The target is an ImmA/IrrE family metallo-endopeptidase from Thomasclavelia ramosa, or possibly one domain of it: MEVDELLKMNFEDFCRFNNIIISFDDILPTKIKGMCVHNDEYYEIILNSKQAINIQKEALLHELVHVLKDHFSHDCKLTPEECDKEVDKIIDKFKFEIASCFDLSMF

The starting design is a 75-residue minibinder: MSLSAFKRLLLLFAYAAGKNRLFARGFIFILKEEKKKAKGEKKEKLEEIIKIAKDAERGKKITPEQKKLILEVAQ

A model of the two together, with the target as the first chain:
């Protein structure tokens, strides 16, 4: 699945299909906009709720692209730094579209 | 019991970290910030956990002894 397809989907359904849980945290340092952890069965994306809403949406997309590109896969050959660079390159293309995506209604 | 976000992140790291190079990369910043607040034995344990996280970022697996240390700090 490509990012442009993701941005057109119902976000709740996408998360359910991909076993993704979204949580918000107000204790994270300002530098940490979002994080993702993969355990045995699901992904948890943790967003920094101290950030502006558009920054939280950008952080959300950043973590979702890690999932879409299989950066948590055992077979991933990229370093974490290379993974982040790939994600940053991809999301830069959608910078102006992000604000109208991802209803973060629980904020 | 109300778990702190830091305690929760330590638990996530302990149980997922051998396969979570991306999480380890971000968690190092948090560990360094928590170390600045800590004193004595807790500070030294956090220094050890930072070394563990740097190794995990490079793909090294967490040993059972290292996991025990992380869990001790999480309590």
């Amino acid at each position: 699945m490509e990012v442009d397809e993701l941005l057109k989907m119902n976000f709740e359904d996408f998360c359910r299909f991909n076993n993704i849980i979204i949580s918000f945290d107000d204790i994270l340092p300002t530098k940490i906009k979002g994080m993702c952890v993969h355990n045995d069965e699901y992904y948890e994306i943790i967003l920094n709720s101290k950030q502006a809403i558009n920054i939280q949406k950008e952080a959300l997309l950043h973590e979702l692209v890690h999932v879409l590109k299989d950066h948590f896969s055992h077979d991933c050959k990229l370093t974490p730094e290379e993974c982040d660079k790939e994600v940053d390159k991809i999301i830069d293309k959608f910078k102006f579209e992000i604000a109208s995506c991802f209803d973060l209604s629980m904020f | 019991m109300s778990l702190s976000a830091f305690k929760r992140l330590l638990l996530l790291f302990a149980y997922a970290a051998g396969k979570n190079r991306l999480f380890a990369r971000g968690f190092i910043f948090i560990l360094k910030e928590e170390k600045k607040k800590a004193k004595g034995e807790k500070k030294e344990k956090l220094e050890e956990i930072i070394k563990i996280a740097k190794d995990a970022e490079r793909g090294k697996k967490i040993t059972p002894e290292q996991k025990k240390l992380i869990l001790e700090v999480a309590q």

The site on the target includes a largely hydrophobic patch formed by Ile27, Pro29, Ile32, Met35 and Val37, with Glu44 nearby. Next come His38, Asn39 and Asp40, the loop from His71 to His74, and a helix bearing Pro80, Glu81 and Asp84. The binder meets this surface with its first two helices and the loop between them.

All structures and outcomes here are computed, and no affinity has been measured. Each variant is built on and compared with the reference, the best design up to that point. Replacements are always in the binder.

## Variant 1: positions 27 and 33

Phe27 to Tyr and Glu33 to Arg both alter the second helix, where Phe27 grazes the target's Met35 and Glu33 has no stable partner. The modelled interface deteriorates sharply, leaving no reliable placement of the binder. A hydroxyl beside a hydrophobic patch or the reversed charge could be responsible, but the two cannot be separated.

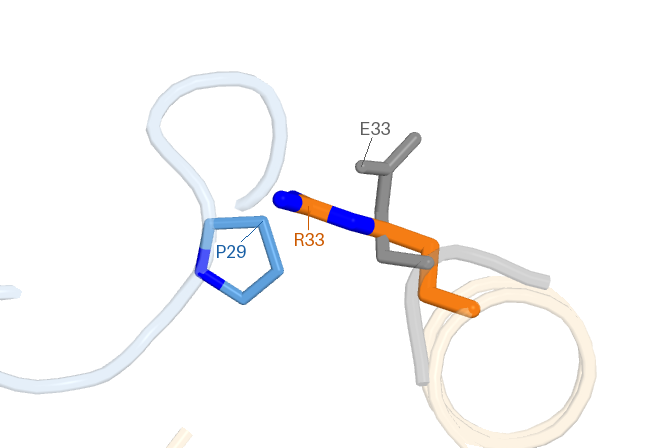
Glu33 to Arg near the target's Pro29, with the old side chain gray, the new one orange and target residues blue. Only one of the repeated predictions is pictured each time, with dashes for its possible hydrogen bonds; only those that persist from model to model count as bonds in the text.

## Variant 2: position 23

Phe23 to Met replaces a second-helix ring that lies against the target's Met35 and Val37. This is predicted to weaken binding severely, and the binder no longer docks convincingly. Both side chains are hydrophobic, so the patch probably needs the broad, rigid face of the ring, which flexible methionine cannot supply.

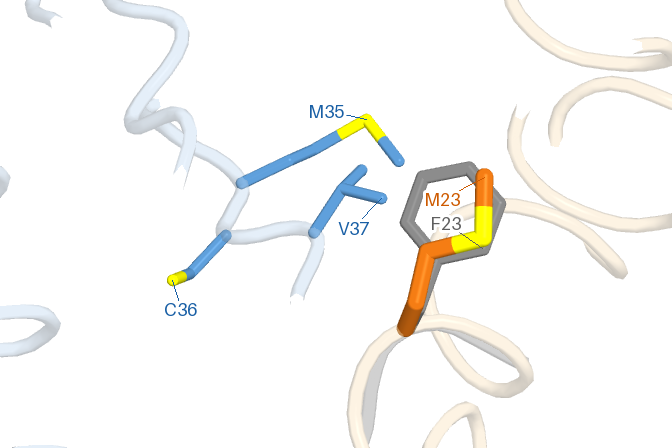
Phe23 to Met beside the target's Met35, Cys36 and Val37.

## Variant 3: position 19

Lys19 to Asn shortens a loop residue that only brushes the target's Phe72. Predicted affinity rises, and the variant becomes the reference.

Asn19 hydrogen-bonds to the backbone of the target's His71 and Ser73, makes a main-chain hydrogen bond with Phe72, and rests against Phe72 and Ser73. The binder's Ala17 gains a main-chain bond with His38 and contact with Asn39 and Asp40, although its Leu22 leaves His71. A short amide suits exposed backbone, and here it seems to seat the whole loop.

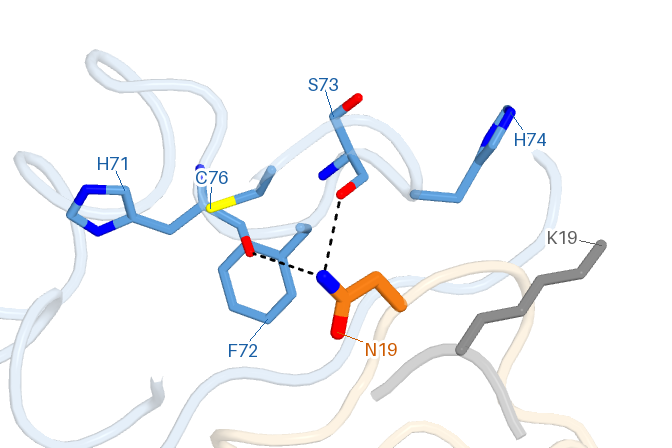
Lys19 to Asn against the target's loop from His71 to His74 and Cys76.

## Variant 4: positions 12 and 16

Leu12 to Met is paired with Ala16 to Ile. Leu12, in the first helix, contacts the target's Val37 and Glu44, while Ala16, in the loop, lightly touches Val37 and His38. The pair is computed to be strongly unfavorable.

Met12 keeps Val37 but trades Glu44 for Ile46, and Ile16 finds no lasting contact. The binder's Ala17 loses its hold on His38, Asn39 and Asp40, suggesting that one or both replacements displace the loop.

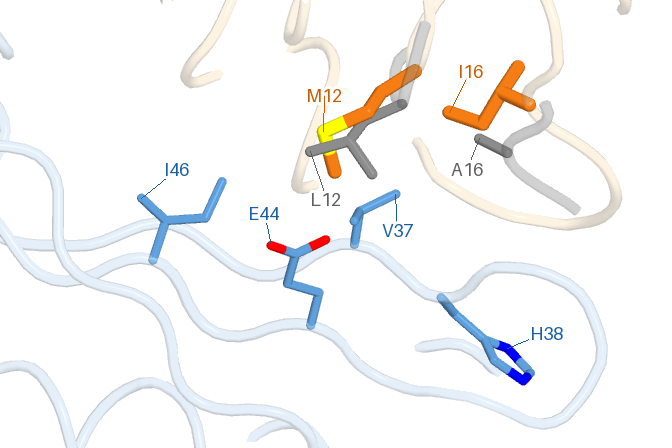
Leu12 to Met and Ala16 to Ile near the target's Val37, His38, Glu44 and Ile46.

## Variant 5: position 17

Ala17 to Leu enlarges the loop residue that bonds to the main chain of the target's His38 and touches Asn39 and Asp40. The replacement is predicted to be neutral and is not kept. Leu17 has the same partners, while the binder's Asn19 loses its main-chain bond to Phe72. Extra hydrocarbon apparently has little to offer these polar neighbors.

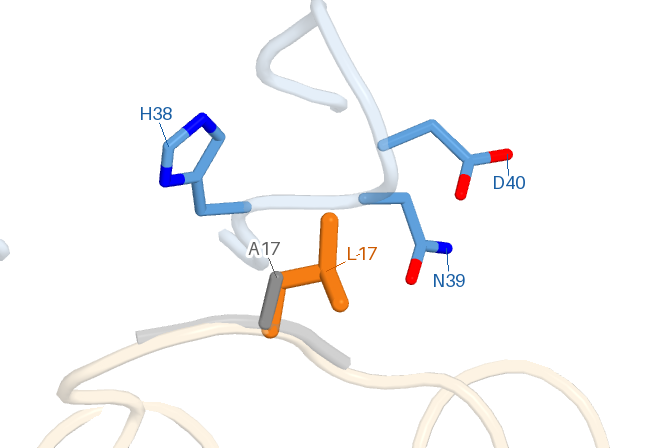
Ala17 to Leu beside the target's His38, Asn39 and Asp40.

## Variant 6: position 5

Ala5 to Ser adds a hydroxyl early in the first helix, where alanine touches the target's Ile27. The modelled interface improves, and Ser5 joins the reference. Serine touches the same Ile27, so the contacts do not explain the gain.

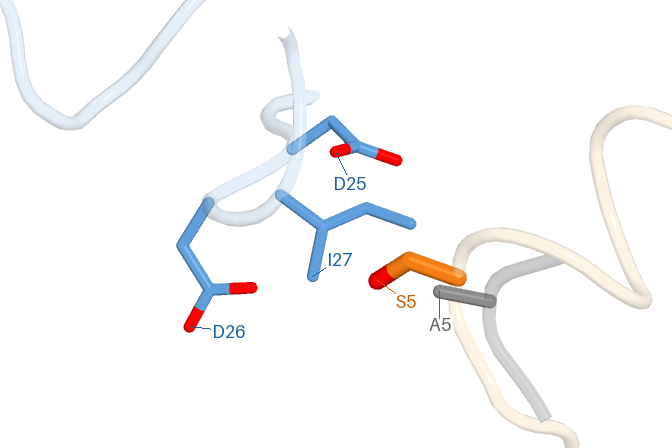
Ala5 to Ser near the target's Asp25, Asp26 and Ile27.

## Variant 7: position 5

Ser5 to Ile puts a branched hydrophobic residue at that same contact with the target's Ile27. Predicted affinity falls, so serine stays.

Ile5 reaches Asp25 as well as Ile27. The binder's Ser2 also meets Ile27, and its Asn19 bonds to the His71 backbone. These added contacts bring no benefit, perhaps because a bulky nonpolar group sits poorly beside the Asp25 carboxylate.

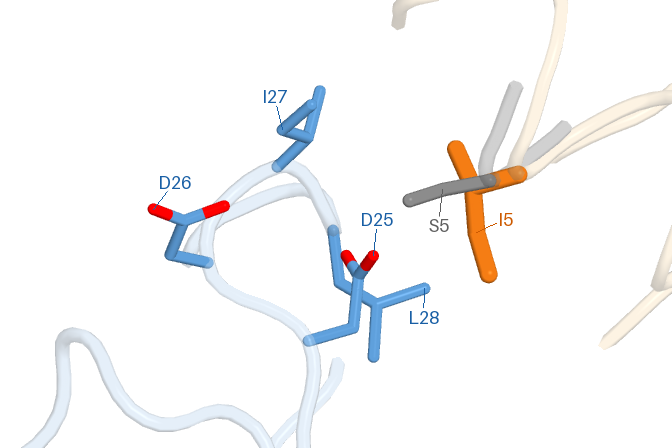
Ser5 to Ile beside the target's Asp25, Asp26, Ile27 and Leu28.

## Variant 8: positions 8 and 30

Arg8 to Ser comes with Ile30 to Thr. Arg8, in the first helix, forms a salt bridge with the target's Glu44, and Ile30, in the second, nestles against Pro29, Ile32 and Met35. Together they are predicted to be highly deleterious.

Ser8 has no steady partner, Thr30 only skims Ile27, Leu28 and Pro29, and the binder's Ala17 leaves Asn39. Losing either the charge pair or the hydrophobic packing could be costly, and their shares are unknown.

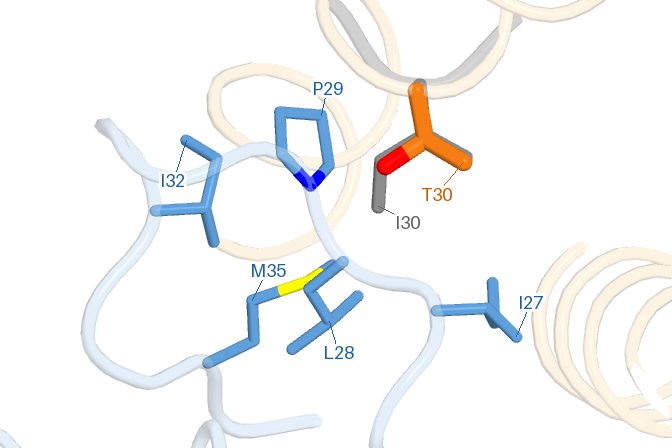
Ile30 to Thr among the target's Ile27, Leu28, Pro29, Ile32 and Met35.

## Variant 9: position 25

Arg25 to Tyr replaces a second-helix residue that lies along the target's Glu81 and forms a salt bridge with Asp84. Predicted affinity is about the same, and the reference stands. Tyr25 gives up both acids and leans on Pro80. Either the ring's packing compensates or the salt bridge contributes little.

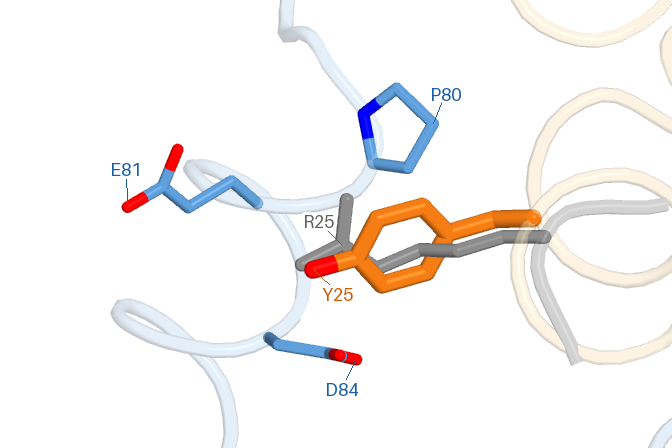
Arg25 to Tyr near the target's Pro80, Glu81 and Asp84.

## Variant 10: position 15

Tyr15 to Ala removes a first-helix ring with no consistent target contact. The modelled interface is essentially unchanged, and tyrosine is retained. Ala15 just brushes the target's Asn39, while the binder's Ala17 loses Asp40. The ring appears to matter little for binding.

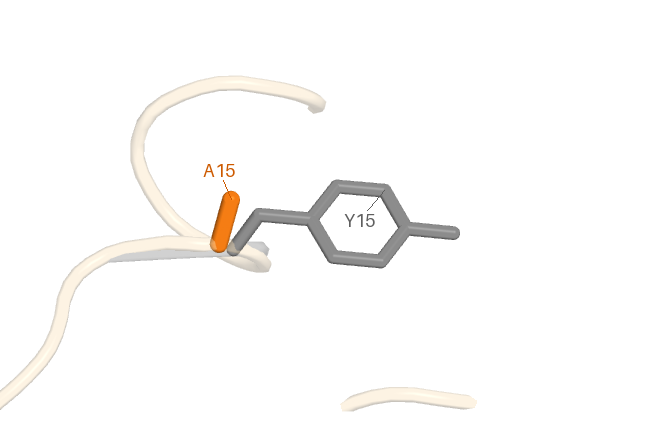
Tyr15 to Ala, with no target residue close enough to be drawn.

## Variant 11: positions 9 and 22

Leu9 to Asn accompanies Leu22 to Met. Leu9, in the first helix, grazes the target's Leu28 and Ile46, and Leu22, in the second, sits against His66, Phe72 and Pro80. Predicted affinity falls steeply.

Asn9 makes only glancing contacts with Asp25, Leu28, Met35 and Ile46. Met22 keeps Phe72 and Pro80 but exchanges His66 for Cys83. A polar amide in mostly nonpolar surroundings may be the problem, as may the loss of leucine's shape at position 22.

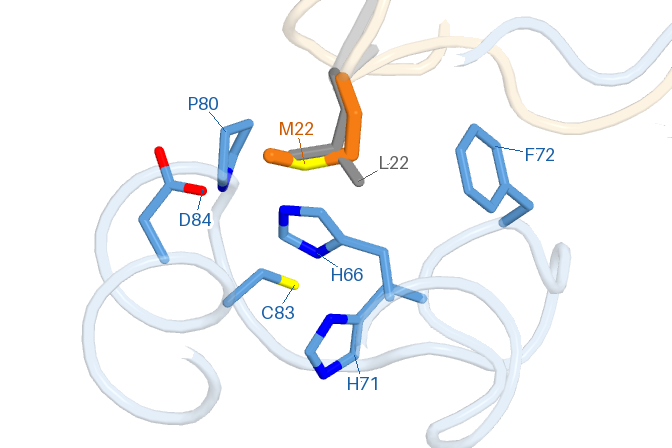
Leu22 to Met among the target's His66, His71, Phe72, Pro80, Cys83 and Asp84.

## Variant 12: position 20

Asn20 to Ser trims a loop residue that touches the target's His38 and hydrogen-bonds to its backbone. The change is computed to be neutral and is not carried forward.

Ser20 has no stable contact, but the binder's Gly18 now bonds to the His38 main chain, and the backbone of its Ala17 bonds to His74. The loop seems to make up for the lost bond with its own main chain.

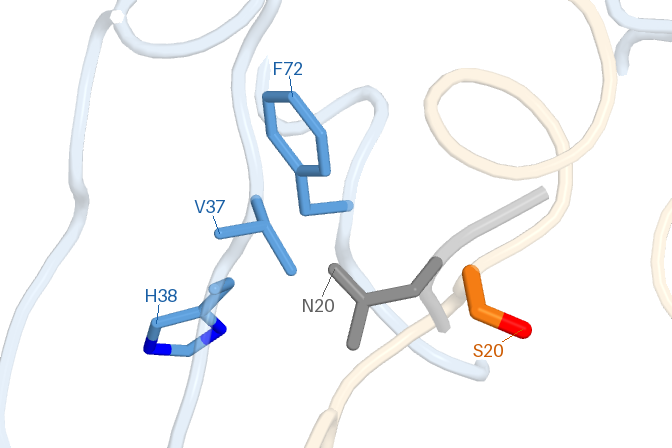
Asn20 to Ser near the target's Val37, His38 and Phe72.

## Variant 13: positions 17 and 27

Ala17 to Gly is combined with Phe27 to Met. Ala17 has its main-chain bond to the target's His38 and touches Asn39 and Asp40, while Phe27 is only just in contact with Met35. The pair is predicted to strengthen binding, and both enter the reference.

Gly17 keeps the His38 bond and sheds the other contacts, and Met27 settles against Met35. The binder's Leu22 gains Cys83, while its Arg21 loses a hydrogen bond to the Leu78 backbone. Closer packing by methionine or a more pliable loop could account for the gain, but neither is tested alone.

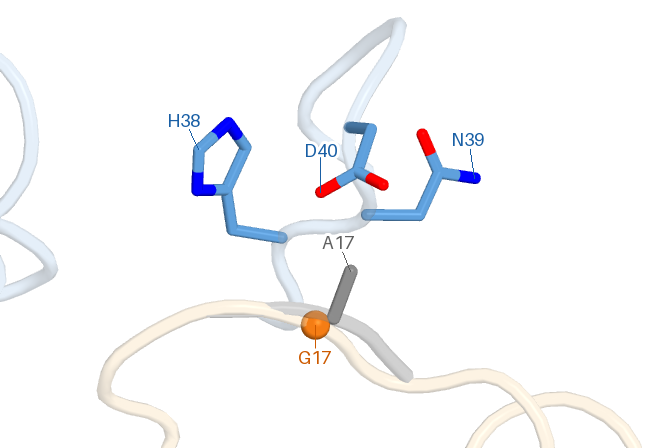
Ala17 to Gly beside the target's His38, Asn39 and Asp40.

## Variant 14: positions 6 and 25

Phe6 to Ile is made alongside Arg25 to Gln. Phe6, in the first helix, skims the target's Ile27, and Arg25 contacts Pro80 and Glu81 while pairing with Asp84. The combination is computed to be favorable and becomes the reference.

Ile6 still only skims Ile27. Gln25 hydrogen-bonds to Glu81 in place of the arginine's contacts, and the binder's Asn19 rests against Ser73. As in variant 9, the Asp84 salt bridge looks dispensable, though the gain cannot be assigned to either replacement.

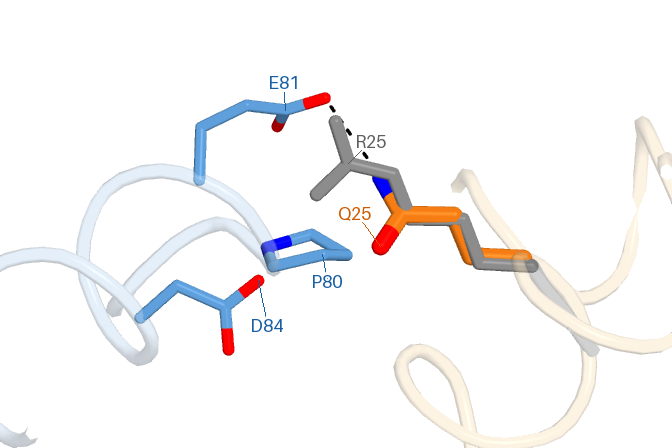
Arg25 to Gln near the target's Pro80, Glu81 and Asp84.

## Variant 15: position 19

Asn19 to Lys restores the original residue where asparagine lies against the target's Phe72 and Ser73 and bonds to the Ser73 backbone. Predicted affinity drops markedly.

Lys19 instead forms a salt bridge with Asp40 and touches His74. The binder's Gly17 loses its His38 bond, its Leu12 loses Glu44 and its Leu22 loses Cys83. This mirrors variant 3 and suggests that asparagine anchors the loop in a way that lysine cannot, even with a salt bridge.

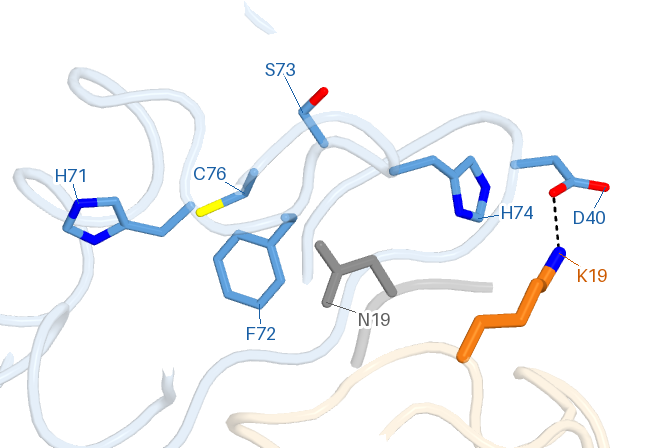
Asn19 to Lys near the target's Asp40, Cys76 and loop from His71 to His74.

## Variant 16: position 12

Leu12 to Trp brings a large ring to the spot where leucine meets the target's Val37 and Glu44. The modelled interface deteriorates greatly.

Trp12 keeps both partners, reaches Ile46 and hydrogen-bonds to Glu44. However, the binder's Arg8 loses its salt bridge to Glu44, and its Met27 comes away from Met35. The indole probably takes up too much room and disturbs the contacts around it.

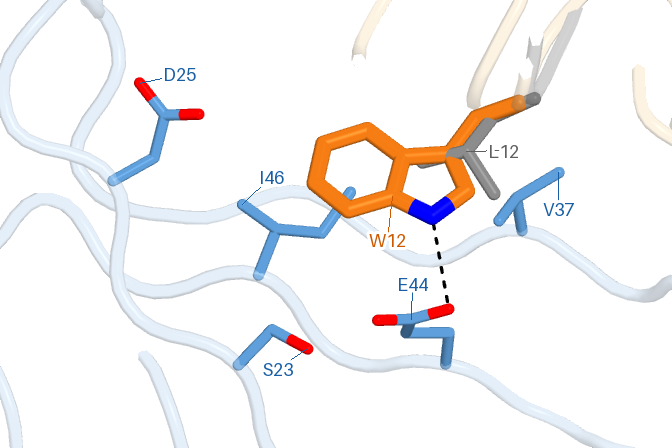
Leu12 to Trp among the target's Ser23, Asp25, Val37, Glu44 and Ile46.

## Variant 17: position 12

Leu12 to Ile keeps the side chain's volume but moves its branch, at the same contact with the target's Val37 and Glu44. This is predicted to weaken binding, so leucine remains. Ile12 touches Val37 but no longer Glu44. Taken with the methionine and tryptophan variants, this points to a need for leucine's particular shape.

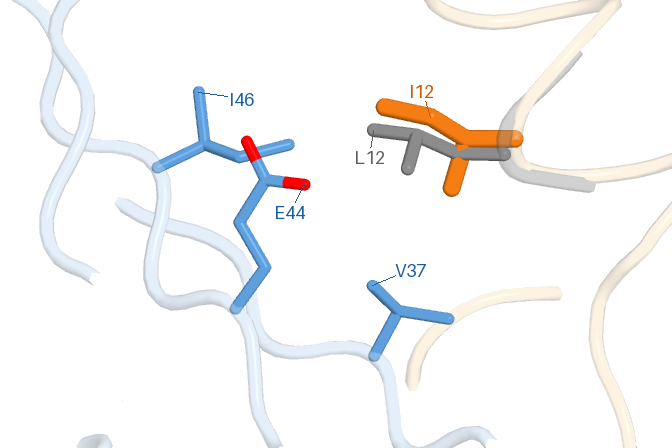
Leu12 to Ile beside the target's Val37, Glu44 and Ile46.

## Variant 18: position 57

Glu57 to His removes a negative charge in the third helix that lies close to the target's Glu81. Predicted affinity hardly moves, and the replacement is not adopted.

His57 touches Pro80, and the binder's Arg21 regains its bond to the Leu78 backbone while its Leu22 loses Cys83. The repulsion may be mild, or its relief may be offset by these shifts.

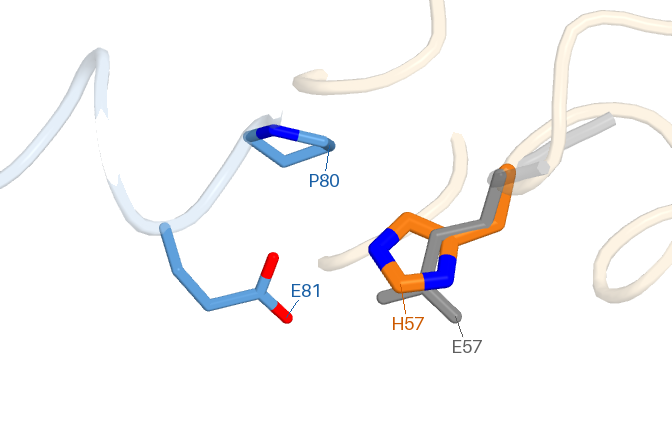
Glu57 to His near the target's Pro80 and Glu81.

## Variant 19: positions 25 and 29

Gln25 to Tyr and Phe29 to Ile both fall in the second helix. Gln25 hydrogen-bonds to the target's Glu81, and Phe29 covers Pro29, Lys31 and Ile32. The pair is predicted to be deleterious, and the reference is kept.

Tyr25 swaps the hydrogen bond for contact with Pro80, and Ile29 no longer reaches the target's Pro29. The binder's Leu12 also loses Glu44, and its Leu22 loses Cys83. Tyrosine was tolerated in variant 9, but there it replaced arginine, so either change could be responsible here.

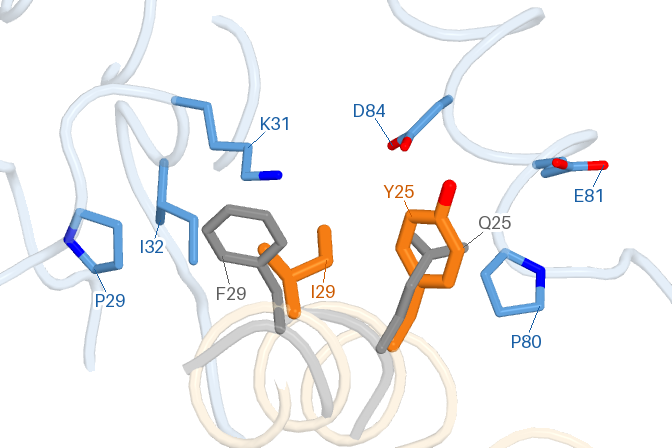
Phe29 to Ile and Gln25 to Tyr near the target's Pro29, Lys31, Ile32, Pro80, Glu81 and Asp84.

## The final design

The best design overall is variant 14: MSLSSIKRLLLLFAYAGGNNRLFAQGMIFILKEEKKKAKGEKKEKLEEIIKIAKDAERGKKITPEQKKLILEVAQ

It carries Ala5 to Ser, Phe6 to Ile, Ala17 to Gly, Lys19 to Asn, Arg25 to Gln and Phe27 to Met. Its predicted binding is far better than that of the starting design, and its interface is modelled with confidence.

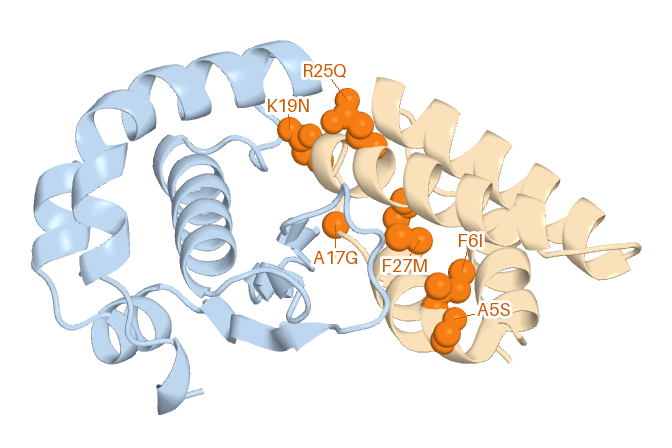
The final complex, with the target pale blue, the binder pale orange and the side chains that differ from the start as orange spheres.

## What this target wants

The predictions most clearly favor three binder residues: Phe23 as a rigid ring on the target's Met35, Cys36 and Val37, Leu12 fitted against Val37 and Glu44, and Asn19 as a short amide bonding to the backbone around Ser73. At binder position 5 they prefer small, polar serine. At position 17 the main-chain bond to the target's His38 seems to matter more than the side chain.

Evidence from paired replacements is less certain. It favors keeping the binder's Arg8 opposite Glu44, Leu22 against His66, Phe72 and Pro80, and Leu9 near Leu28 and Ile46. It also supports Phe29, Ile30 and Met27 on the target's hydrophobic patch from Pro29 to Met35, and Gln25 beside Glu81. Binder positions 15, 20 and 57 tolerate the changes tried.

The predictions argue against methionine at binder position 23, lysine at 19, a bulky hydrophobe at 5, and a larger or differently branched residue at 12. They favor a close fit and a loop bonded to the target's backbone over extra contacts or salt bridges that unsettle the rest of the interface.